User: How does a small helical binder grip a surface that mixes greasy aromatic and aliphatic side chains with polar and charged ones? The target is a bacterial SnoaL-like domain-containing protein.

Target: MNLANIVQRGWEALGAGDFDTLVTDYVEKMIFIMPGQADVLKGRQAFRSALDNLGEILPPGFEITGLRQLEGENEIVSIVEWKSDKMIASQLSVLFKFEGDQIYEERWFVDTEQWKSVF

Starting binder: SEERRRLLEEAKRIFREAVRSDDPGFREKMRKVLERLLEEVESEEAKEKIRRIISLLENDDHFYDAIMLFFRIALLLGTLEAE

The predicted pose of the binder on its target:
């Protein structure tokens, strides 16, 4: 299975709120990075628990509406389009680094100006 | 420990209520519970993360930091929950 398909099924699981399925593609000692290096989360169990809390923050009408992916040797960059009741279209970029067919690093790049208007 | 678990559940409750409603006391409530959690966690890495969020809760003159503060708390609670 190619890495882009693995990432795509992860976005589908996220959109469905199926976090148990989502984390099966991650190694146990994965890291998750929001903007700012100080916001590093370590470990698949911590990531799984954090997803419940992150789900609480989602704005009304949140929906992933598009996905474009750039492929490297052991890296995928997703350019994710999303909307909410107050946001017609916004994009975020996410870098995924792979160890074999499992993710060991996920890093988000977001437009904080847009996020403050929606969240 | 049981006190750590109780404080973590209290922090999660405060977080959920702040997300679901405009709670003007959120920052003070969260700061207090996190200060008590500092006494119960042993990892210096965890303590550093908690101290950073306490600093953000005390010194938030920036509207933009409020949104990212919720994301940072969500990640912290997930980390503490897994330990």
């Amino acid at each position: 299975m190619n890495l882009a398909n693995i990432v795509q099924r992860g976005w589908e699981a996220l959109g469905a709120g199926d976090f148990d399925t989502l984390v099966t593609d991650y190694v146990e000692k994965m890291i998750f990075i929001m903007p700012g290096q100080a916001d590093v989360l370590k470990g698949r169990q911590a990531f799984r628990s954090a997803l419940d809390n992150l789900g609480e923050i989602l704005p009304p009408g949140f929906e992933i509406t598009g996905l474009r992916q750039l492929e490297g040797e052991n890296e995928i960059v997703s350019i994710v389009e999303w909307k909410s009741d107050k946001m017609i279209a916004s994009q975020l970029s996410v870098l995924f680094k792979f160890e074999g067919d499992q993710i060991y690093e996920e890093r988000w790049f977001v437009d904080t100006e847009q996020w403050k208007s929606v969240f | 420990s049981e006190e750590r678990r109780r404080l973590l559940e209290e922090a999660k409750r405060i977080f959920r209520e702040a997300v679901r409603s405009d709670d003007p006391g959120f920052r003070e409530k969260m700061r207090k519970v996190l200060e008590r959690l500092l006494e119960e966690v042993e990892s210096e890495e965890a303590k550093e993360k908690i101290r950073r969020i306490i600093s953000l809760l005390e010194n938030d003159d920036h509207f933009y930091d409020a949104i990212m503060l919720f994301f940072r708390i969500a990640l912290l609670l997930g980390t503490l929950e897994a330990e």

Model: It must cover nonpolar surface without stranding polar groups. All structures and binding outcomes here are computed, not measured. Each trial alters the incumbent, the best design so far. Changed residues are the binder's, and their contact partners are the target's.

User: Do tyrosine in place of Arg20, glycine in place of Glu45 and glutamine in place of Lys49 strengthen binding?

Model: No, predicted binding weakens sharply. The originals form salt bridges with target Glu56 and Lys42 and a hydrogen bond to Val40's backbone, respectively. The variant has no reliable pose, perhaps from losing these polar anchors.

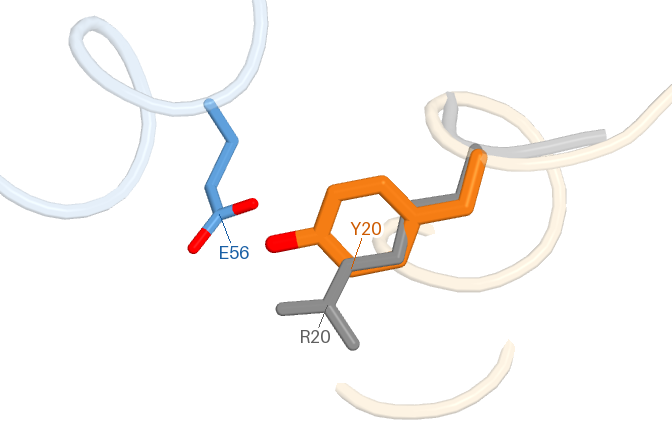
Tyrosine (orange) in place of Arg20 (gray), overlaid on the earlier pose beside target Glu56 (blue). Throughout, dashed lines are the polar contacts of just the one model drawn; the text goes by what most predictions agree on, which may be fewer bonds.

User: Are aspartate in place of Tyr64 and glutamate in place of Ala82 likely to hurt?

Model: Yes, probably badly. Loop residue Tyr64 rests against target Lys116, and Ala82 against Gln45 and Ala46. No dependable complex emerges; carboxylates may suit these packing sites poorly.

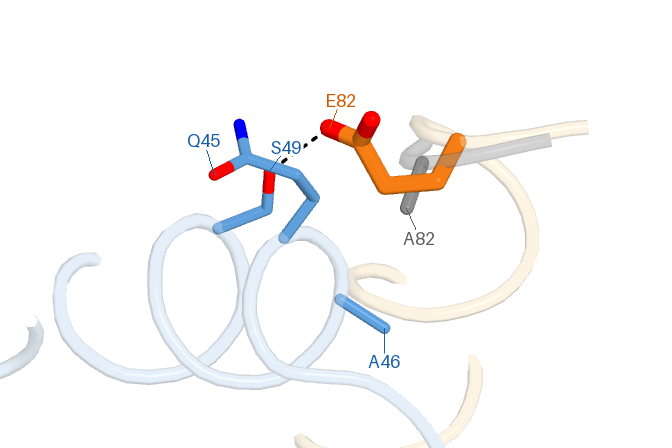
Glutamate in place of Ala82, near target Gln45, Ala46 and Ser49.

User: Should tyrosine in place of Lys49, histidine in place of Tyr64 and arginine in place of Leu75 bind worse?

Model: Yes, far worse in the prediction. Leu75, on helix 4, nestles against target Phe32, Met34 and Leu41. Burying charge there plausibly explains the uncertain docking, though the other changes may contribute.

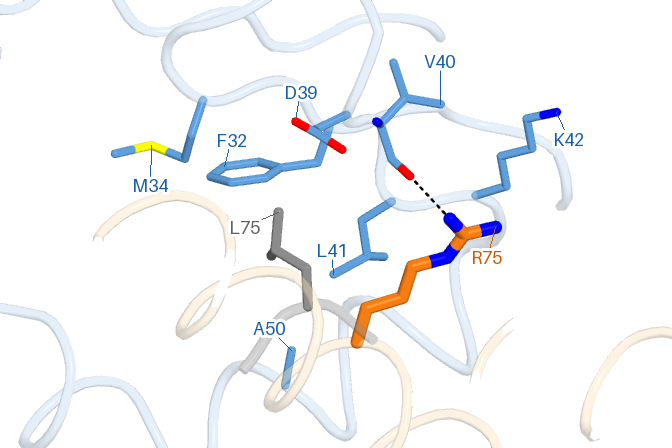
Arginine in place of Leu75, near target Phe32, Met34 and Leu41.

User: What happens with leucine in place of Phe15, valine in place of Leu77 and alanine in place of Glu81?

Model: Binding probably deteriorates greatly. Phe15 lies against target Asn53 and Ile57, Leu77 grazes Asn53, and Glu81 meets Ser49. All three shrink, so lost packing may explain why no convincing pose remains.

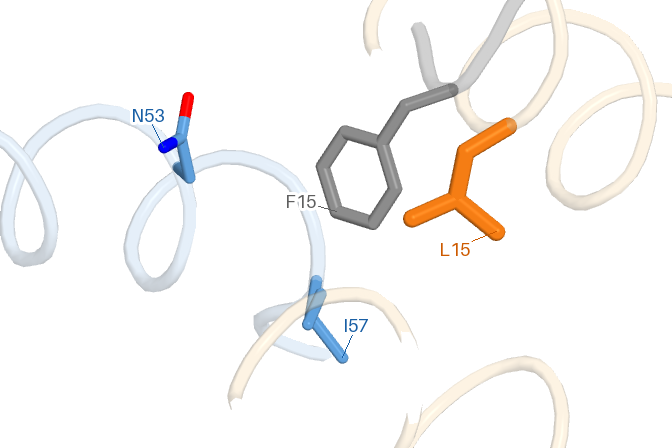
Leucine in place of Phe15, overlaid near target Asn53 and Ile57.

User: What's the effect of lysine in place of Glu45 and isoleucine in place of Lys49?

Model: Strongly negative, as modelled. Placement becomes uncertain: on helix 3, the new lysine may repel target Lys42, while isoleucine's side chain cannot hydrogen-bond to Val40.

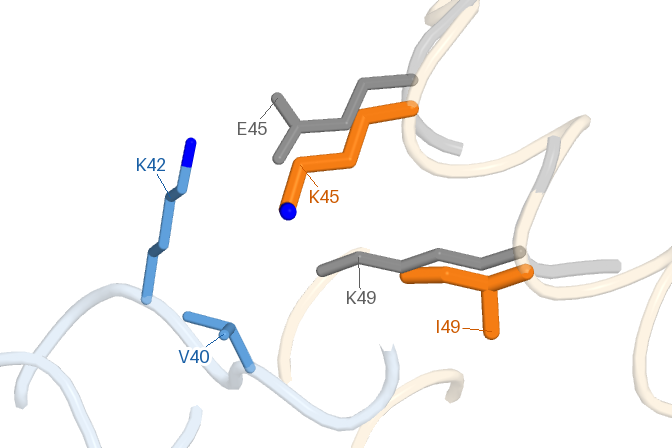
Lysine in place of Glu45 and isoleucine in place of Lys49, overlaid near target Val40 and Lys42.

User: Weaker or stronger: alanine in place of Arg31, valine in place of Glu40 and phenylalanine in place of Ile67?

Model: Stronger, by prediction, making this the incumbent. Ile67 reaches only target Phe119, whereas Phe67 also reaches Ile57 and Trp115. Binder Phe70 gains Phe119, and binder Phe71 trades Trp115 for Phe32. The larger ring plausibly fills this hydrophobic patch better, although the two helix 2 changes, without steady target contacts, could also matter.

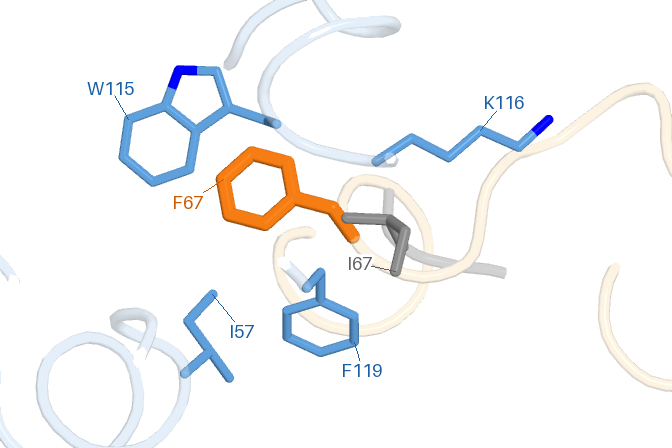
Phenylalanine in place of Ile67, near target Ile57, Trp115 and Phe119.

User: Do histidine in place of Ala66, aspartate in place of Met68 and arginine in place of Phe71 improve binding?

Model: No, predicted binding falls steeply. Ala66 touches target Phe119, Met68 covers Met34, Pro35 and Thr112, and Phe71 spans Phe32, Met34, Pro35, Leu54 and Ile57. Charges on this greasy face probably explain the unsettled pose.

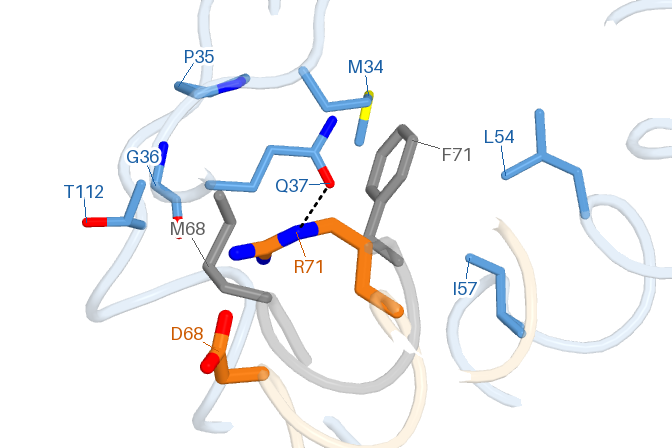
Arginine in place of Phe71 and aspartate in place of Met68, near target Met34, Pro35 and Leu54.

User: Would asparagine in place of Arg20, histidine in place of Arg72 and glutamate in place of Gly78 hurt?

Model: Yes, likely severely. The arginines pair with target Glu56 and Asp39, and Gly78 skims the helix bearing Ala46 and Ala50. With no trustworthy pose, lost pairing and crowding are both possible causes.

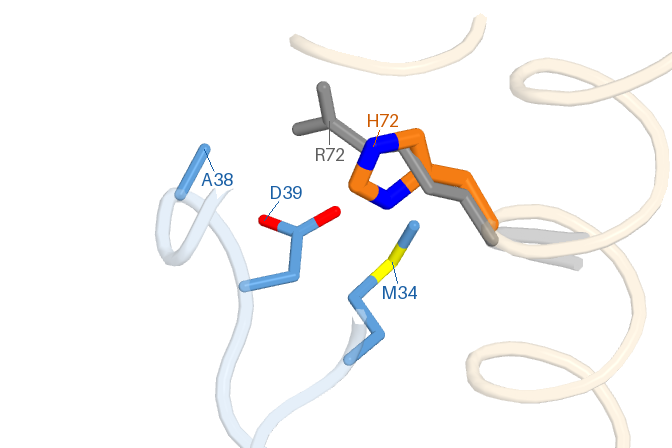
Histidine in place of Arg72, overlaid near target Met34 and Asp39.

User: Should tyrosine in place of Glu45, leucine in place of Phe67 and histidine in place of Phe71 bind worse?

Model: Yes, much worse is expected. The model cannot place the binder securely, perhaps because both hydrophobic rings go, along with the bridge to target Lys42.

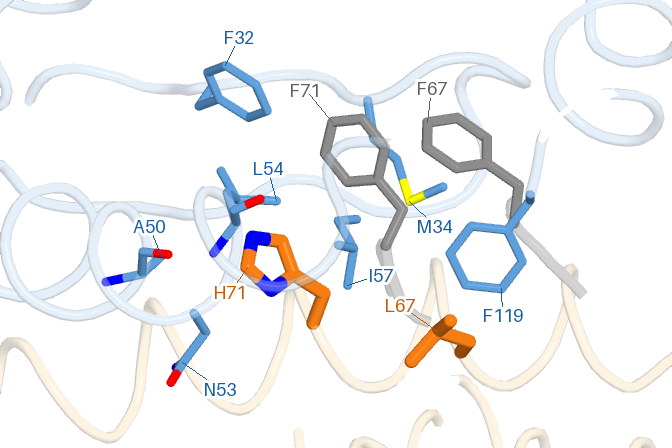
Histidine in place of Phe71 and leucine in place of Phe67, overlaid near target Phe32, Ile57 and Phe119.

User: What happens with glycine in place of both Asp61 and Phe63, plus alanine in place of Arg72?

Model: Binding probably improves, and this becomes the incumbent. Neither loop position holds a steady contact before or after. Ala72 gives up target Met34 and the Asp39 salt bridge, so that bridge appears dispensable. Binder Asp65 gains a hydrogen bond to Thr112, though near like-charged Glu113. A more flexible loop may help, but the contacts leave the gain largely unexplained.

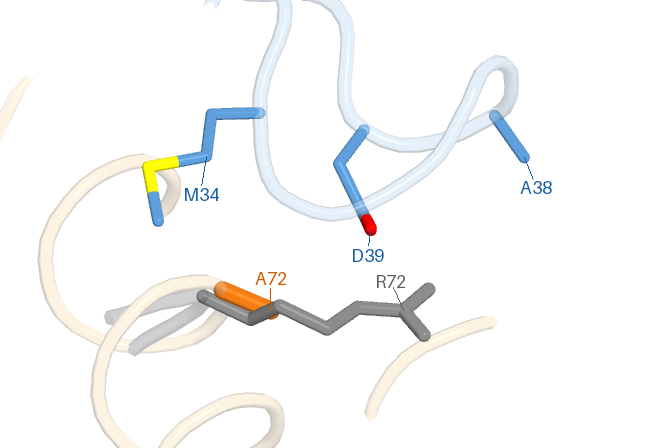
Alanine in place of Arg72, near target Met34 and Asp39.

User: What's the effect of phenylalanine in place of Glu45, threonine in place of Ala66 and tyrosine in place of Leu77?

Model: Very negative, in the model. No clear pose survives. Phenylalanine cannot pair with target Lys42, and added bulk near Phe119 and Asn53 may interfere too.

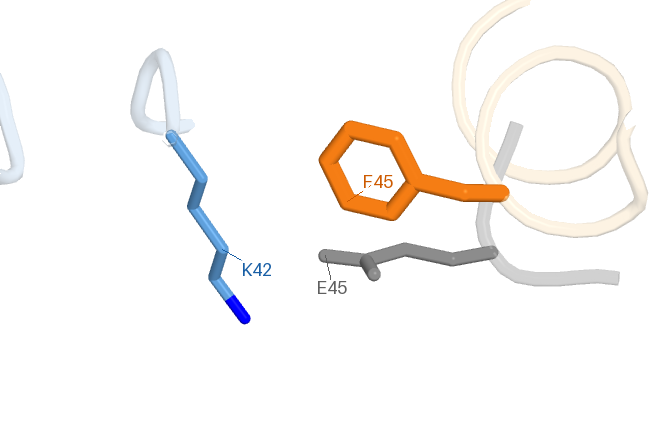
Phenylalanine in place of Glu45, near target Lys42.

User: Weaker or stronger: glutamine in place of Met68, tyrosine in place of Phe70 and serine in place of Leu75?

Model: Predicted to be far weaker. Gln68 swaps packing on target Thr112 for a hydrogen bond to Gly36's backbone, and Tyr70 leaves Phe119. Ser75 only brushes Leu41, where leucine also covers Phe32, Met34 and Leu54. The new bond apparently cannot repay so much lost packing.

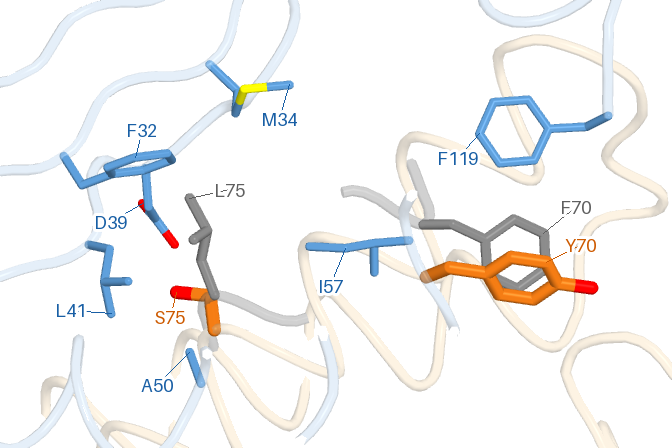
Serine in place of Leu75 and tyrosine in place of Phe70, near target Phe32, Leu41 and Phe119.

User: Do glycine in place of Arg52, leucine in place of Ala66 and tryptophan in place of Phe67 strengthen binding?

Model: No, computed binding drops heavily. Gly52 loses target Ala38 and a salt bridge with Asp39. Trp67 stays on Trp115 and Phe119, but binder Leu66 and Phe70 lose Phe119, suggesting that extra bulk displaces neighbours.

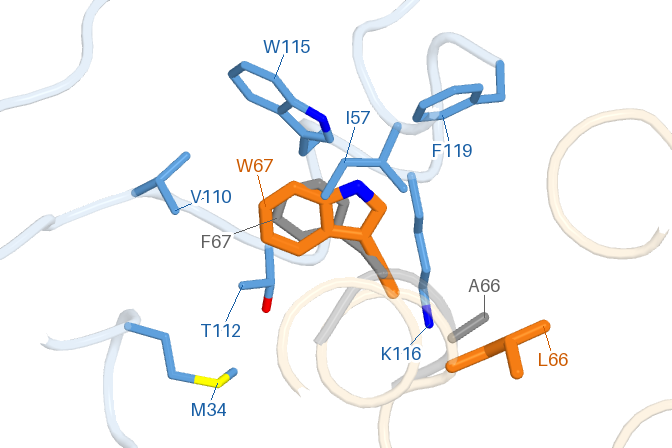
Tryptophan in place of Phe67 and leucine in place of Ala66, near target Trp115 and Phe119.

User: Are serine in place of Ala74, lysine in place of Glu81 and arginine in place of Ala82 harmful?

Model: Yes, probably very. Ala74 sits against target Asn53 and Leu54, its backbone hydrogen-bonding to Asn53. A hydroxyl there, or long cations near Ser49 and Ala46, could explain the doubtful docking.

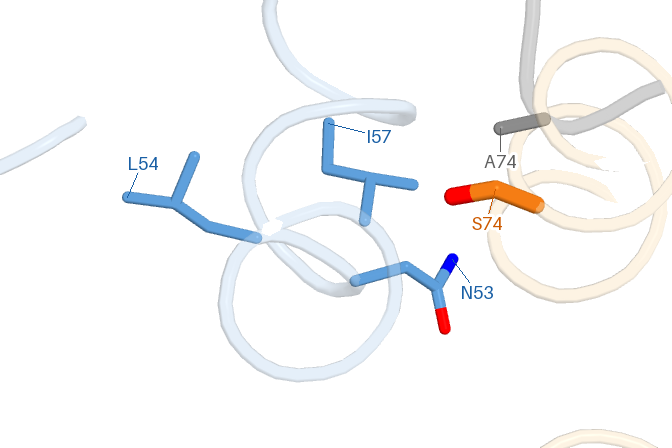
Serine in place of Ala74, near target Asn53 and Leu54.

User: Should lysine in place of Glu45, glutamine in place of Gly78 and methionine in place of Glu81 bind worse?

Model: Yes, far worse, computationally. No firm pose appears. Lysine again faces target Lys42, glutamine may crowd the helix around Ala50, and methionine alters the residue meeting Ser49.

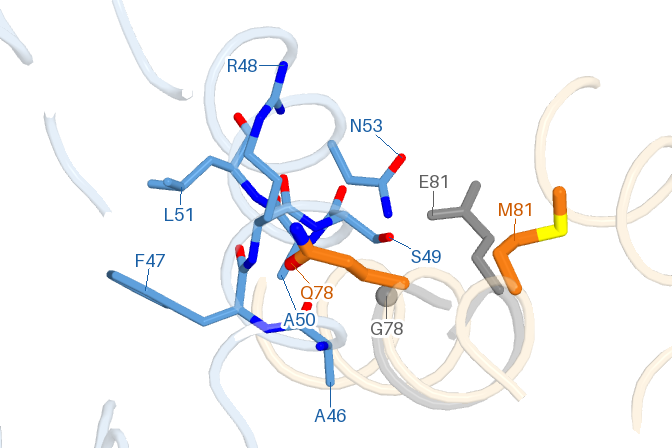
Glutamine in place of Gly78 and methionine in place of Glu81, overlaid near target Ala46, Ser49 and Ala50.

User: What happens with arginine in place of Ala66 and tyrosine in place of Phe71?

Model: Binding probably suffers greatly. Arg66 and binder Phe70 lose target Phe119. Tyr71 keeps Met34, Leu54 and Ile57 but loses Phe32 and Pro35, suggesting its hydroxyl fits poorly in this nonpolar spot.

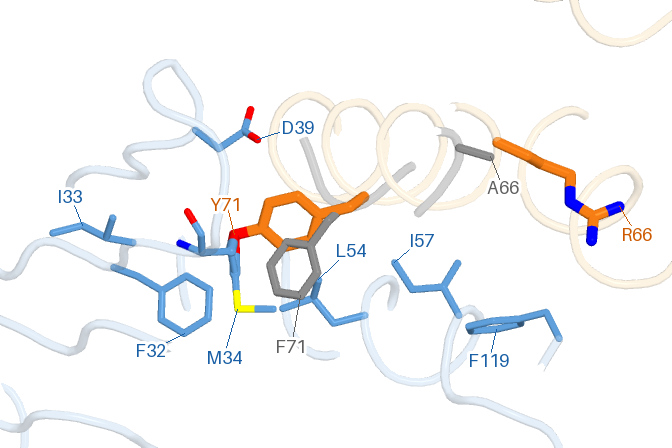
Tyrosine in place of Phe71 and arginine in place of Ala66, near target Phe32, Met34 and Phe119.

User: What's the effect of threonine in place of both Tyr64 and Met68, plus tyrosine in place of Phe70?

Model: Heavily negative, by prediction. Thr64 loses a faint contact with target Asp39, Thr68 scarcely reaches Thr112, and Tyr70 again abandons Phe119. Thinner packing is the likely cause.

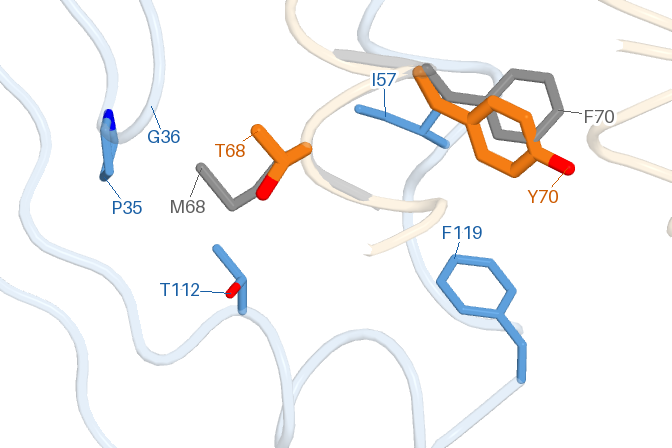
Threonine in place of Met68 and tyrosine in place of Phe70, near target Thr112 and Phe119.

User: Weaker or stronger: tyrosine in place of Arg16 and aspartate in place of Asn59?

Model: Stronger, as predicted, so both changes are kept. On helix 1, Arg16 leans on target Glu56; Tyr16 retains that contact and adds packing and a hydrogen bond with Asn53. Binder Met68 gains Met34, while Asp65 loses its bond to Thr112. Position 59 has no steady contact either way, so tyrosine is the likelier, though unproven, contributor.

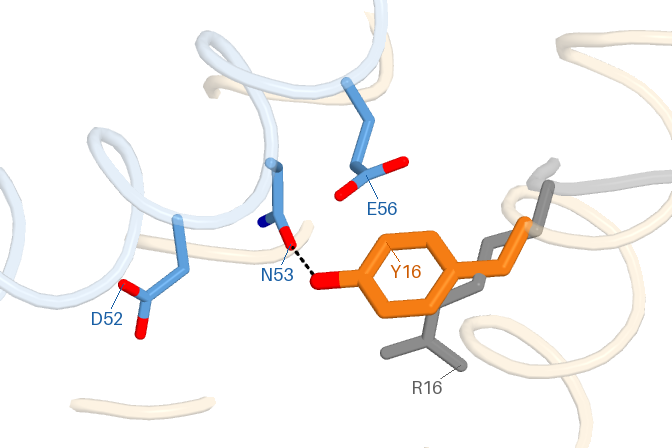
Tyrosine in place of Arg16, near target Asn53 and Glu56.

User: Which design is best overall, and what does this target want?

Model: That last incumbent, with a confidently modelled interface and far better predicted binding than the start.

Final binder: SEERRRLLEEAKRIFYEAVRSDDPGFREKMAKVLERLLEVVESEEAKEKIRRIISLLEDDGHGYDAFMLFFAIALLLGTLEAE

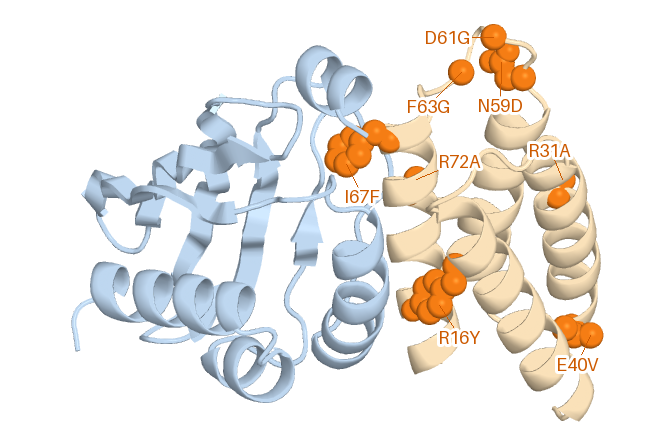
The final complex, with the target pale blue, the binder pale orange and changed side chains as orange spheres.

The predictions favor a hydrophobic helix 4: binder Phe71 and Leu75 against target Phe32 and Leu54, Met68 over Met34 and Pro35, and Phe67 and Phe70 on Phe119. Small residues suit binder positions 66, 74, 78 and 82, and aromatic Phe15 and Tyr16 suit target Asn53. Around the edge, they favor binder Glu45 pairing with Lys42, Lys49 bonding to Val40's backbone, and Arg52 pairing with Asp39.

They disfavor charges or hydroxyls on the hydrophobic face, bulk at the small positions, and loss of the acid at binder position 45. Because changes always come in groups, each single-position preference remains an inference.